# Shaping a minibinder against a Leptospira acetyltransferase

The target is a putative acetyltransferase from Leptospira, possibly one domain of the full protein. Its binding site spans several strands and the helices and loops beside them, mixing aromatic, aliphatic and charged side chains.

Target sequence: MEPIGHGYTIERITNPTDSLQEDLWLRLHEYSISKLGDKSLESKEFFAILVKEGDTLIAASLCYLFFKGLNLQLLWVAEDKRGQDLGTKLLKEIESEAIKLGATLIFGYSFGFQAPKFYLKLGYEEVGQIPNYPEGQNCYFLCKKLTNNSP

Starting 69-residue minibinder: SMKALMKRLDELAEQVDEINERAKREGRMSPRDEFRAHKLLQQMKQTIFGIMPLFGLSPFDAHMQSWPQ

Backbone model:
């Protein structure tokens, strides 16, 4: 196996500490500023939308806004609450919040065993895929451009 | 327990809100706050996944997952 570089060594670290991860994050941030300048400082926001019935969580979403795009990290609806359009309503609420925050698109991925058709019906577009990941399935990358329209 | 997981989820959400509010007051989000928010969001995801088994639900019932950062 070829060495990574003259006088360099490789260290594998299992479960890196938060301190190490933060240090690497800050180094990447400095690099991003050097390449993107003011764009690296554009508005960012992290949020969750939690839907509860009493004290019970029945749907949730986790979102991260950056570069005027909203990354949908989780959209979940409890199984016994499906068939009531709760997922559609929650996704539309997320899209409305994204527009208010200045996002021009929303994006994420969905495995084939999840519900990519749900997003396609709601105007999302497949922009790529990783075939056979996980094995016997596909991973679909989905995106929807947002318009700043009042309905 | 469900009550403990719901309480933790609420506490994590409050910490994320504090970061967002600070970013609004300061006109930007600092890189340290951005890192902390990413960690908080991952902890919220893990907490939600802990809640899902208590209802007899699988993580495969999630509708969309994003790129990890």
């Amino acid at each position: 196996m070829e060495p990574i570089g003259h006088g360099y060594t490789i260290e594998r670290i299992t479960n890196p500490t938060d301190s190490l991860q933060e240090d690497l994050w800050l180094r990447l941030h400095e690099y991003s500023i050097s390449k993107l300048g003011d764009k690296s400082l554009e508005s960012k926001e992290f949020f969750a939308i939690l839907v509860k019935e009493g004290d019970t969580l029945i749907a949730a979403s986790l979102c991260y806004l950056f570069f005027k795009g909203l990354n949908l990290q989780l959209l979940w609806v409890a199984e016994d609450k499906r068939g009531q359009d709760l997922g559609t309503k929650l996704l539309k609420e997320i899209e409305s919040e994204a527009i208010k925050l200045g996002a021009t698109l929303i994006f994420g991925y969905s495995f084939g065993f999840q519900a990519p058709k749900f997003y396609l019906k709601l105007g999302y577009e497949e922009v790529g895929q990783i075939p056979n990941y996980p094995e016997g399935q596909n991973c679909y990358f989905l995106c929807k451009k947002l318009t700043n329209n009042s309905p | 327990s469900m009550k403990a997981l719901m309480k933790r989820l609420d506490e994590l959400a409050e910490q994320v809100d504090e970061i967002n509010e600070r970013a609004k007051r300061e006109g930007r989000m600092s890189p340290r706050d951005e890192f902390r928010a990413h960690k908080l969001l991952q902890q919220m995801k893990q907490t939600i996944f802990g809640i899902m088994p208590l209802f007899g639900l699988s993580p495969f019932d999630a509708h969309m997952q994003s790129w990890p950062q």

All structures and binding outcomes here come from computation, and none has been measured. Each candidate makes one change to the incumbent, the best binder so far, and is compared with it.

## The binder's helices and tail

Binder Ala62, in a loop, only grazes target Leu75 and Gln114. What does A62V do?

Result: Predicted binding is essentially unchanged. Valine merely brushes target Trp76 and Gln114, so its extra carbons seem to find little to grip. The starting design remains the incumbent.

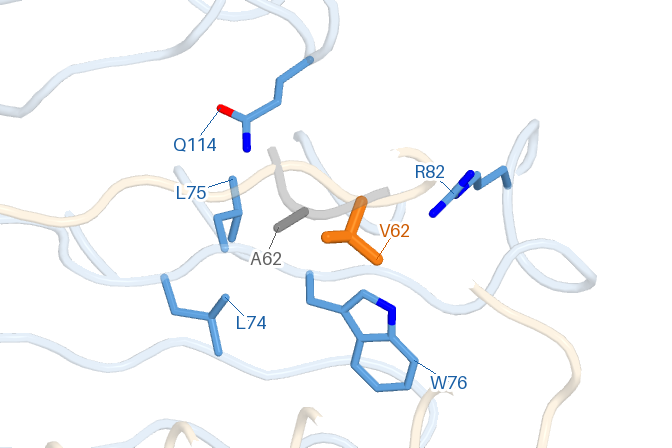
A62V near target Leu75, Trp76 and Gln114, with the old side chain gray, the new one orange and target residues blue. These views use one predicted model apiece and draw its polar contacts as dashes; the text goes by what most predictions agree on, which may be fewer bonds.

Binder Pro31, in the second helix, rests on target Leu26 and His29, and its backbone hydrogen-bonds to Trp25. How does P31R fare?

Result: Predicted affinity falls. Arginine gains a hydrogen bond to target His29 and a salt bridge with Glu30, but the Trp25 bond disappears and the binder shifts. Accommodating the charged side chain may cost more than these contacts return.

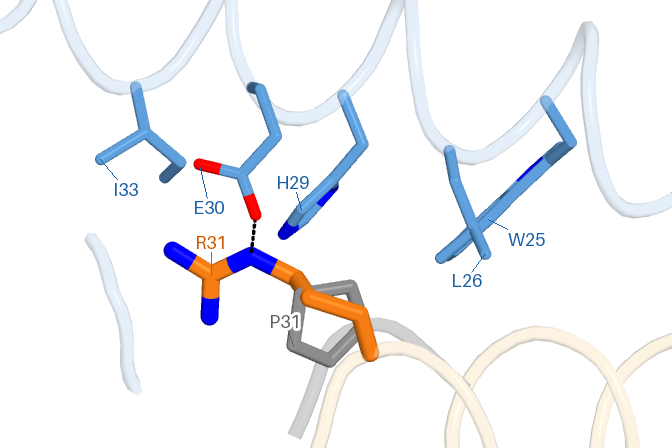
P31R with target Trp25, Leu26, His29 and Glu30.

In the first helix, binder Leu9 lies against target Leu50. What follows from L9Q?

Result: The change is expected to hurt. Glutamine hardly reaches Leu50, and binder Ile48 loses target Leu74. A polar amide is probably a poor substitute on this hydrophobic patch.

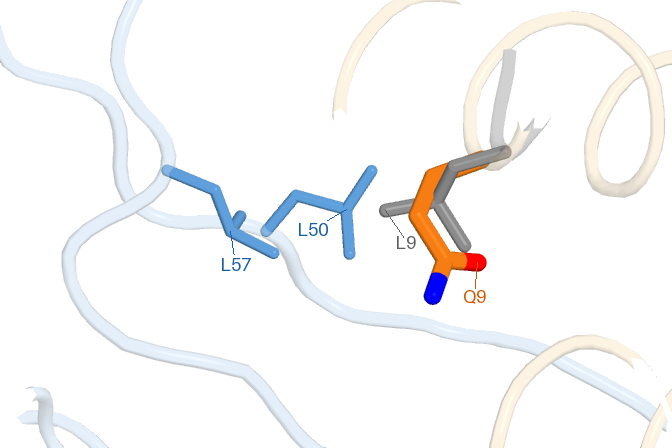
L9Q with target Leu50 and Leu57.

Binder Ser66, in the tail, has no consistent target contact. Does S66A matter?

Result: It is predicted to be harmless, with no clear gain. Alanine only skims target Gln114, and the hydroxyl appears dispensable.

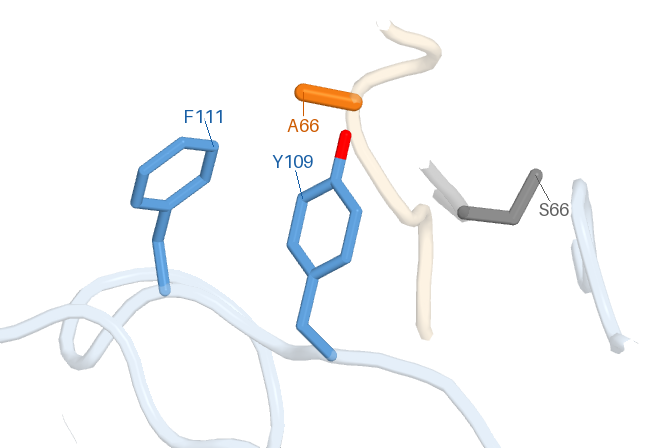
S66A near target Tyr109 and Phe111, with the old binder overlaid on the new pose.

## Around target Trp76 and Phe46

Binder Phe55, at the end of the second helix, makes glancing contact with target Thr56. What happens with F55H?

Result: Predicted affinity rises, and this candidate becomes the incumbent. Histidine hydrogen-bonds to the backbone of target Leu57 and settles against Trp76 and Ala78, while binder Ile51 gains contact with that same leucine. The likely advantage is a ring that can both pack and hydrogen-bond.

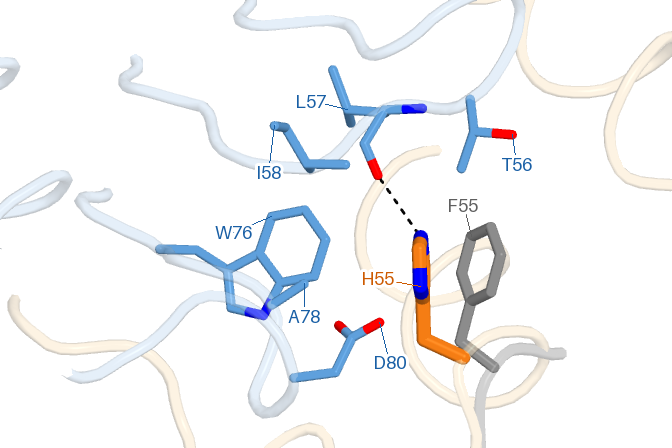
F55H with target Thr56, Leu57, Trp76 and Ala78.

Next door, binder Gly56 sits in a loop without a stable target partner. What is the effect of G56Y?

Result: The candidate is less likely to bind, by the model. Tyrosine reaches target Glu79, but the binder moves and its His55 loses the contacts just gained. Glycine may permit a turn that holds the histidine in place.

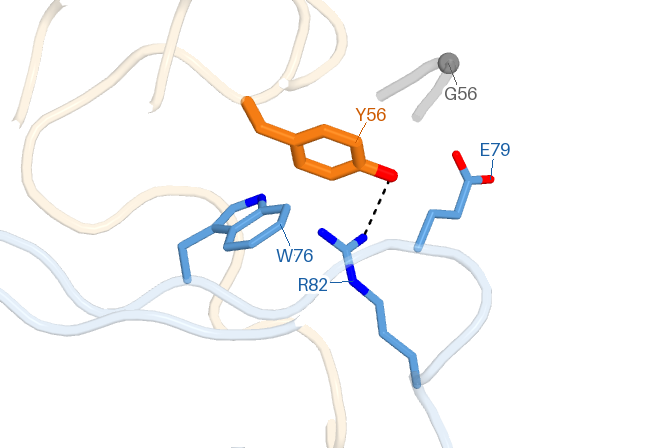
G56Y near target Trp76, Glu79 and Arg82, with the old binder overlaid on the new pose.

Binder Ala37, in the second helix, sits against target Phe46. How does A37L compare?

Result: Predicted affinity falls sharply. Leucine still touches Phe46, but binder Met29 and Glu34 lose that ring, and Glu34 also loses its hydrogen bond to target Tyr64. The larger side chain probably crowds out its neighbors.

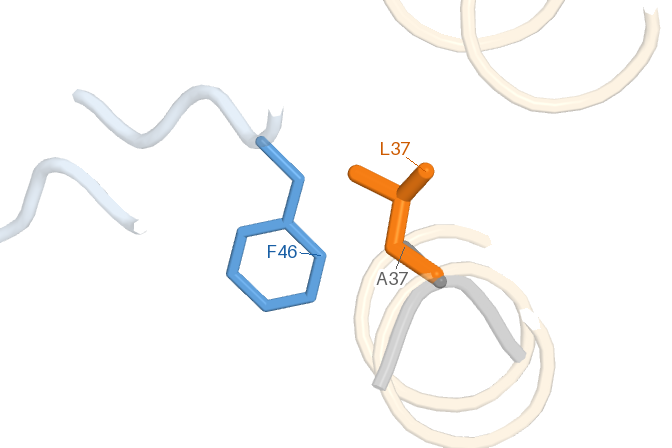
A37L with target Phe46.

The binder's own Leu57, in the loop after the second helix, contacts target Trp76 and Glu79. What does L57Q bring?

Result: Predicted binding is improved, and the incumbent now carries F55H and L57Q. Glutamine keeps both contacts, adds target Ala78, and hydrogen-bonds to Trp76 and the Glu79 backbone. Its amide apparently satisfies polar groups that leucine cannot.

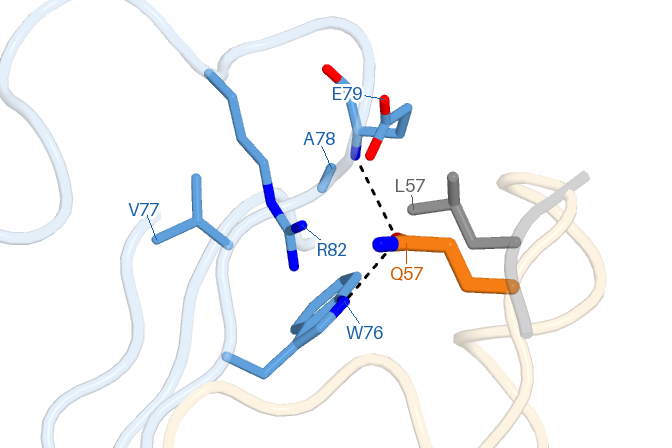
L57Q with target Trp76, Ala78 and Glu79.

## The helical faces and tail loops

In the second helix, binder Phe35 lies across target Gln21, Glu22 and Trp25. What comes of F35L?

Result: Predicted affinity stays about level. Leucine gives up Gln21 but keeps the other two, suggesting that an aromatic ring is optional here.

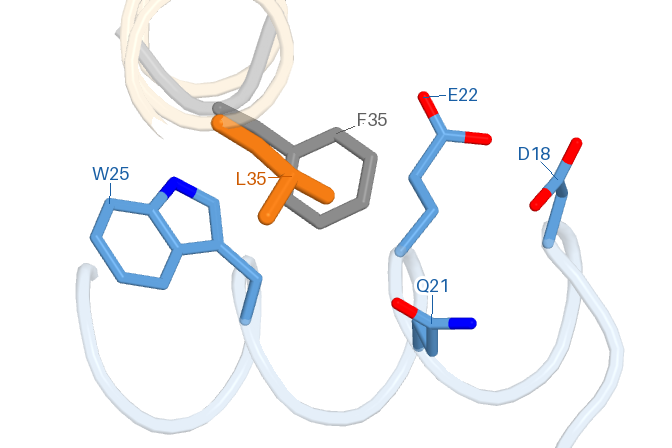
F35L with target Gln21, Glu22 and Trp25.

Binder Phe60, in a loop, leans on target Phe113. How does F60R perform?

Result: The change is expected neither to help nor to hurt. Arginine also lies against Phe113, plausibly because its long chain and flat tip can cover a ring.

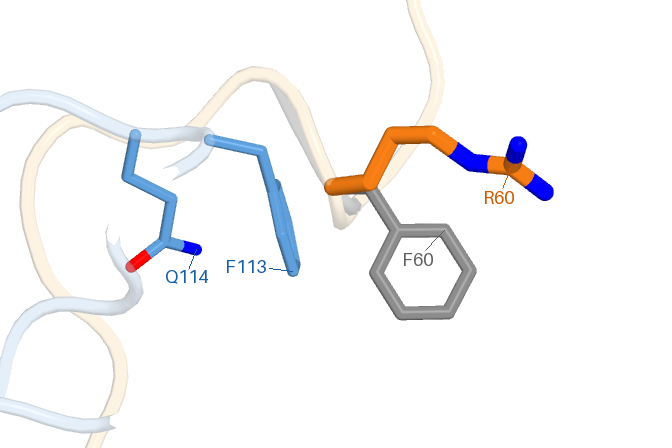
F60R with target Phe113 and Gln114.

In the current incumbent, binder Ser66 forms a backbone-to-backbone hydrogen bond with target Gln73. What does S66W do?

Result: Predicted binding is much the same. Tryptophan finds no lasting contact, and binder His63 loses its backbone bond to target Ser110. As with alanine, the model seems indifferent to this side chain.

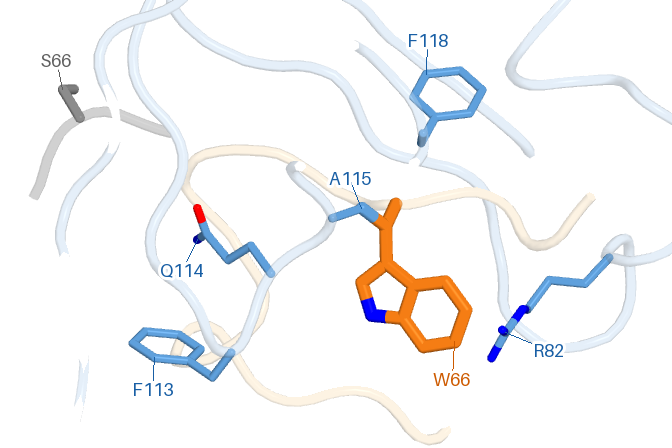
S66W near target Phe113, Gln114 and Phe118, with the old binder overlaid on the new pose.

Binder Val16, in the first helix, also touches target Phe46. Does V16I make a difference?

Result: It is predicted to be harmless but no better. Isoleucine keeps the contact, so this side of the ring seems to have room for another carbon.

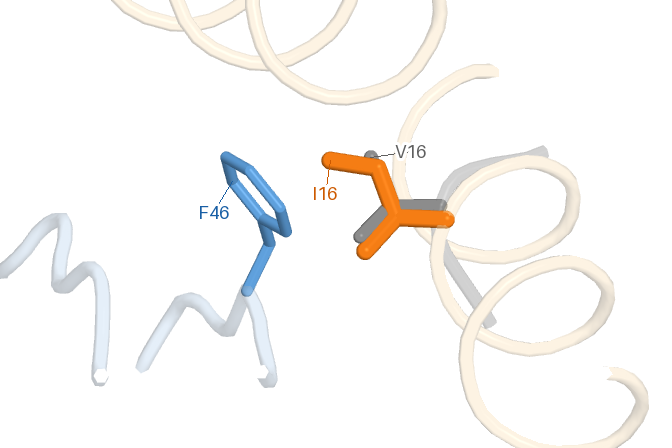
V16I with target Phe46.

Back at binder Ala37, against target Phe46, what happens with A37I?

Result: Predicted binding is reduced. Isoleucine touches Phe46 and Tyr64 of the target, and some contacts appear elsewhere, but binder Met29, Glu34 and His38 all lose Phe46. Crowding is again the likely cause.

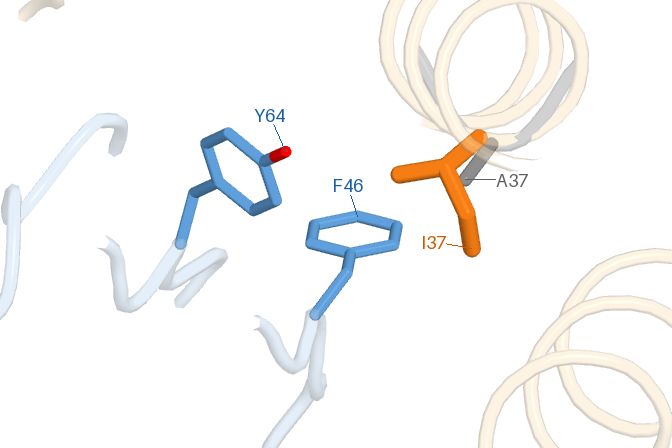
A37I with target Phe46 and Tyr64.

And what of A37V, at the same contact between binder Ala37 and target Phe46?

Result: This change is predicted to be harmful. Valine keeps Phe46, but binder His38 loses its hydrogen bond to target Tyr64. Even a modest enlargement seems too much, and alanine stays.

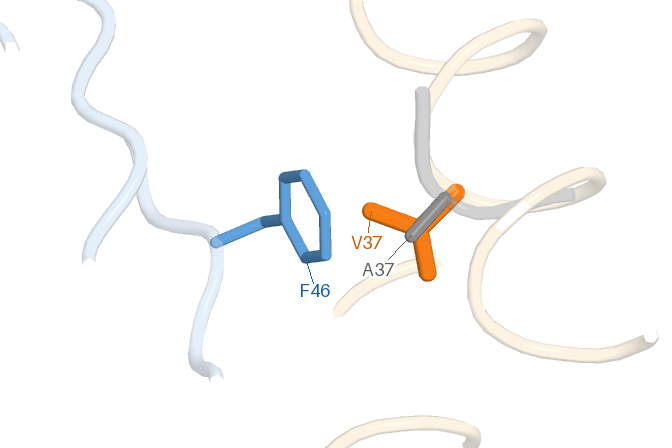
A37V with target Phe46.

## The short strand and the start of the second helix

Binder Gln65, in the short strand, lightly brushes target Gln73, Leu74, Tyr109 and Gln114. How does Q65R fare?

Result: Predicted affinity hardly moves. Arginine's hydrogen bond with target Tyr109 joins the two backbones, so the added charge appears to contribute little.

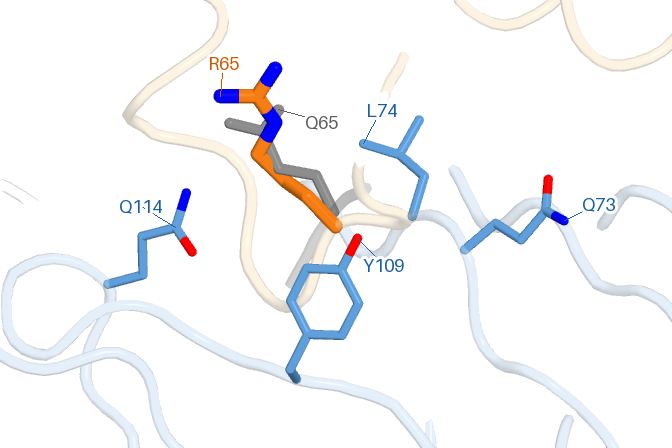
Q65R with target Gln73, Leu74, Tyr109 and Gln114.

Binder Pro31 now touches target His29 and retains its backbone bond to Trp25. What follows from P31M?

Result: The candidate is about as likely to bind, by the model. Methionine loses the bond but spreads over target Trp25, Leu26, His29 and Ile33. This hydrophobic packing may compensate in a way that arginine's contacts do not.

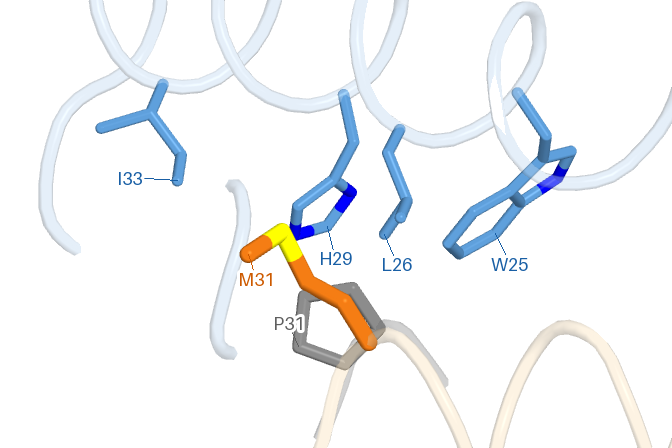
P31M with target Trp25, Leu26, His29 and Ile33.

Given binder Gln65's faint contacts with target Gln73, Leu74, Tyr109 and Gln114, what does Q65E do?

Result: Predicted binding is effectively unchanged. Glutamate hydrogen-bonds to target Gln114, while binder Lys39 loses its bond to target Gln21. Neither charge seems preferred at position 65.

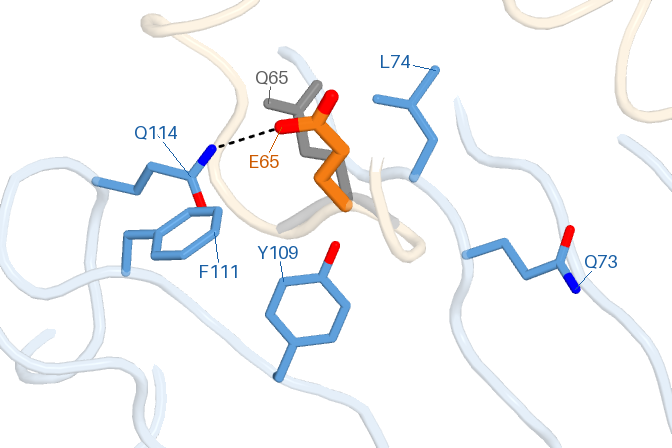
Q65E with target Gln73, Tyr109 and Gln114.

Binder His63, in the strand, nestles among target Leu75, Val77, Arg82, Ala115, Phe118 and Tyr119, with backbone hydrogen bonds to Leu75 and Ser110. What is the effect of H63D?

Result: Predicted affinity stays roughly where it is. Aspartate only grazes target Ser110 and Phe111. The contacts do not explain why so large a loss is tolerated.

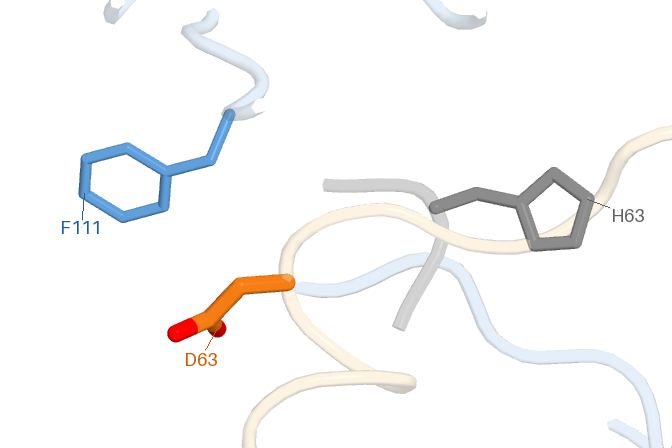
H63D near target Phe111, with the old binder overlaid on the new pose.

Binder Arg32, early in the second helix, forms a salt bridge with target Glu22 and rests on Leu26. Does R32K matter?

Result: The change is predicted to be neutral. Lysine scarcely reaches either residue, suggesting that these contacts add little.

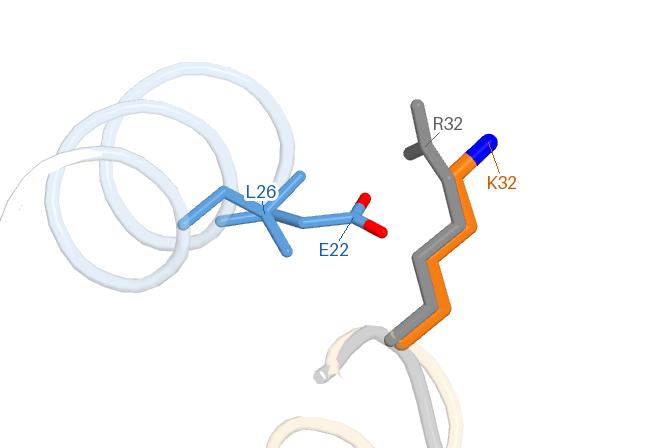
R32K with target Glu22 and Leu26.

## The whole interface

The best design is the last incumbent, carrying F55H and L57Q. Its predicted binding is greatly improved over the start, and its modelled interface is confident.

Final sequence: SMKALMKRLDELAEQVDEINERAKREGRMSPRDEFRAHKLLQQMKQTIFGIMPLHGQSPFDAHMQSWPQ

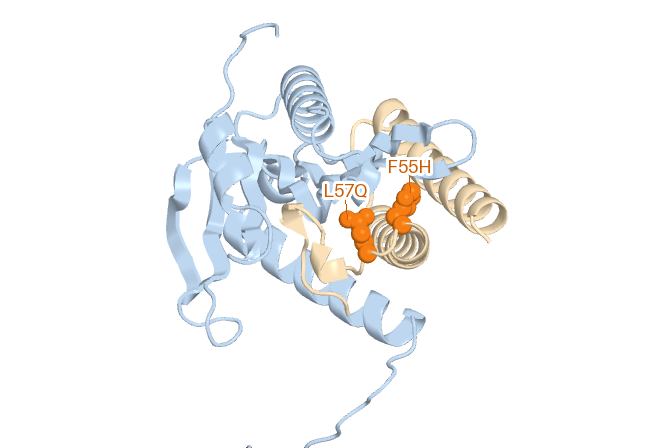
The final complex, with the target pale blue, the binder pale orange and the side chains changed from the start as orange spheres.

The predictions favor a close-fitting hydrophobic center. Binder Val16, Met29, Glu34, Ala37, His38 and Leu41 surround target Phe46, and position 37 should stay small, since valine, isoleucine and leucine are all expected to hurt. Binder position 9 favors leucine over polar glutamine against target Leu50. Binder Leu41, Met44, Lys45 and Ile48 cover target Leu62, though no candidate tests them.

Near target Trp76, the model prefers side chains that pack and hydrogen-bond together: histidine at binder position 55 and glutamine at 57, with glycine between them.

The predictions tolerate the changes tried at binder positions 16, 32, 35, 60, 62, 63, 65 and 66, without clear gain. They argue against bulk at 37, tyrosine at 56 and arginine at 31, where new contacts come with a displaced binder or with losses among the neighbors.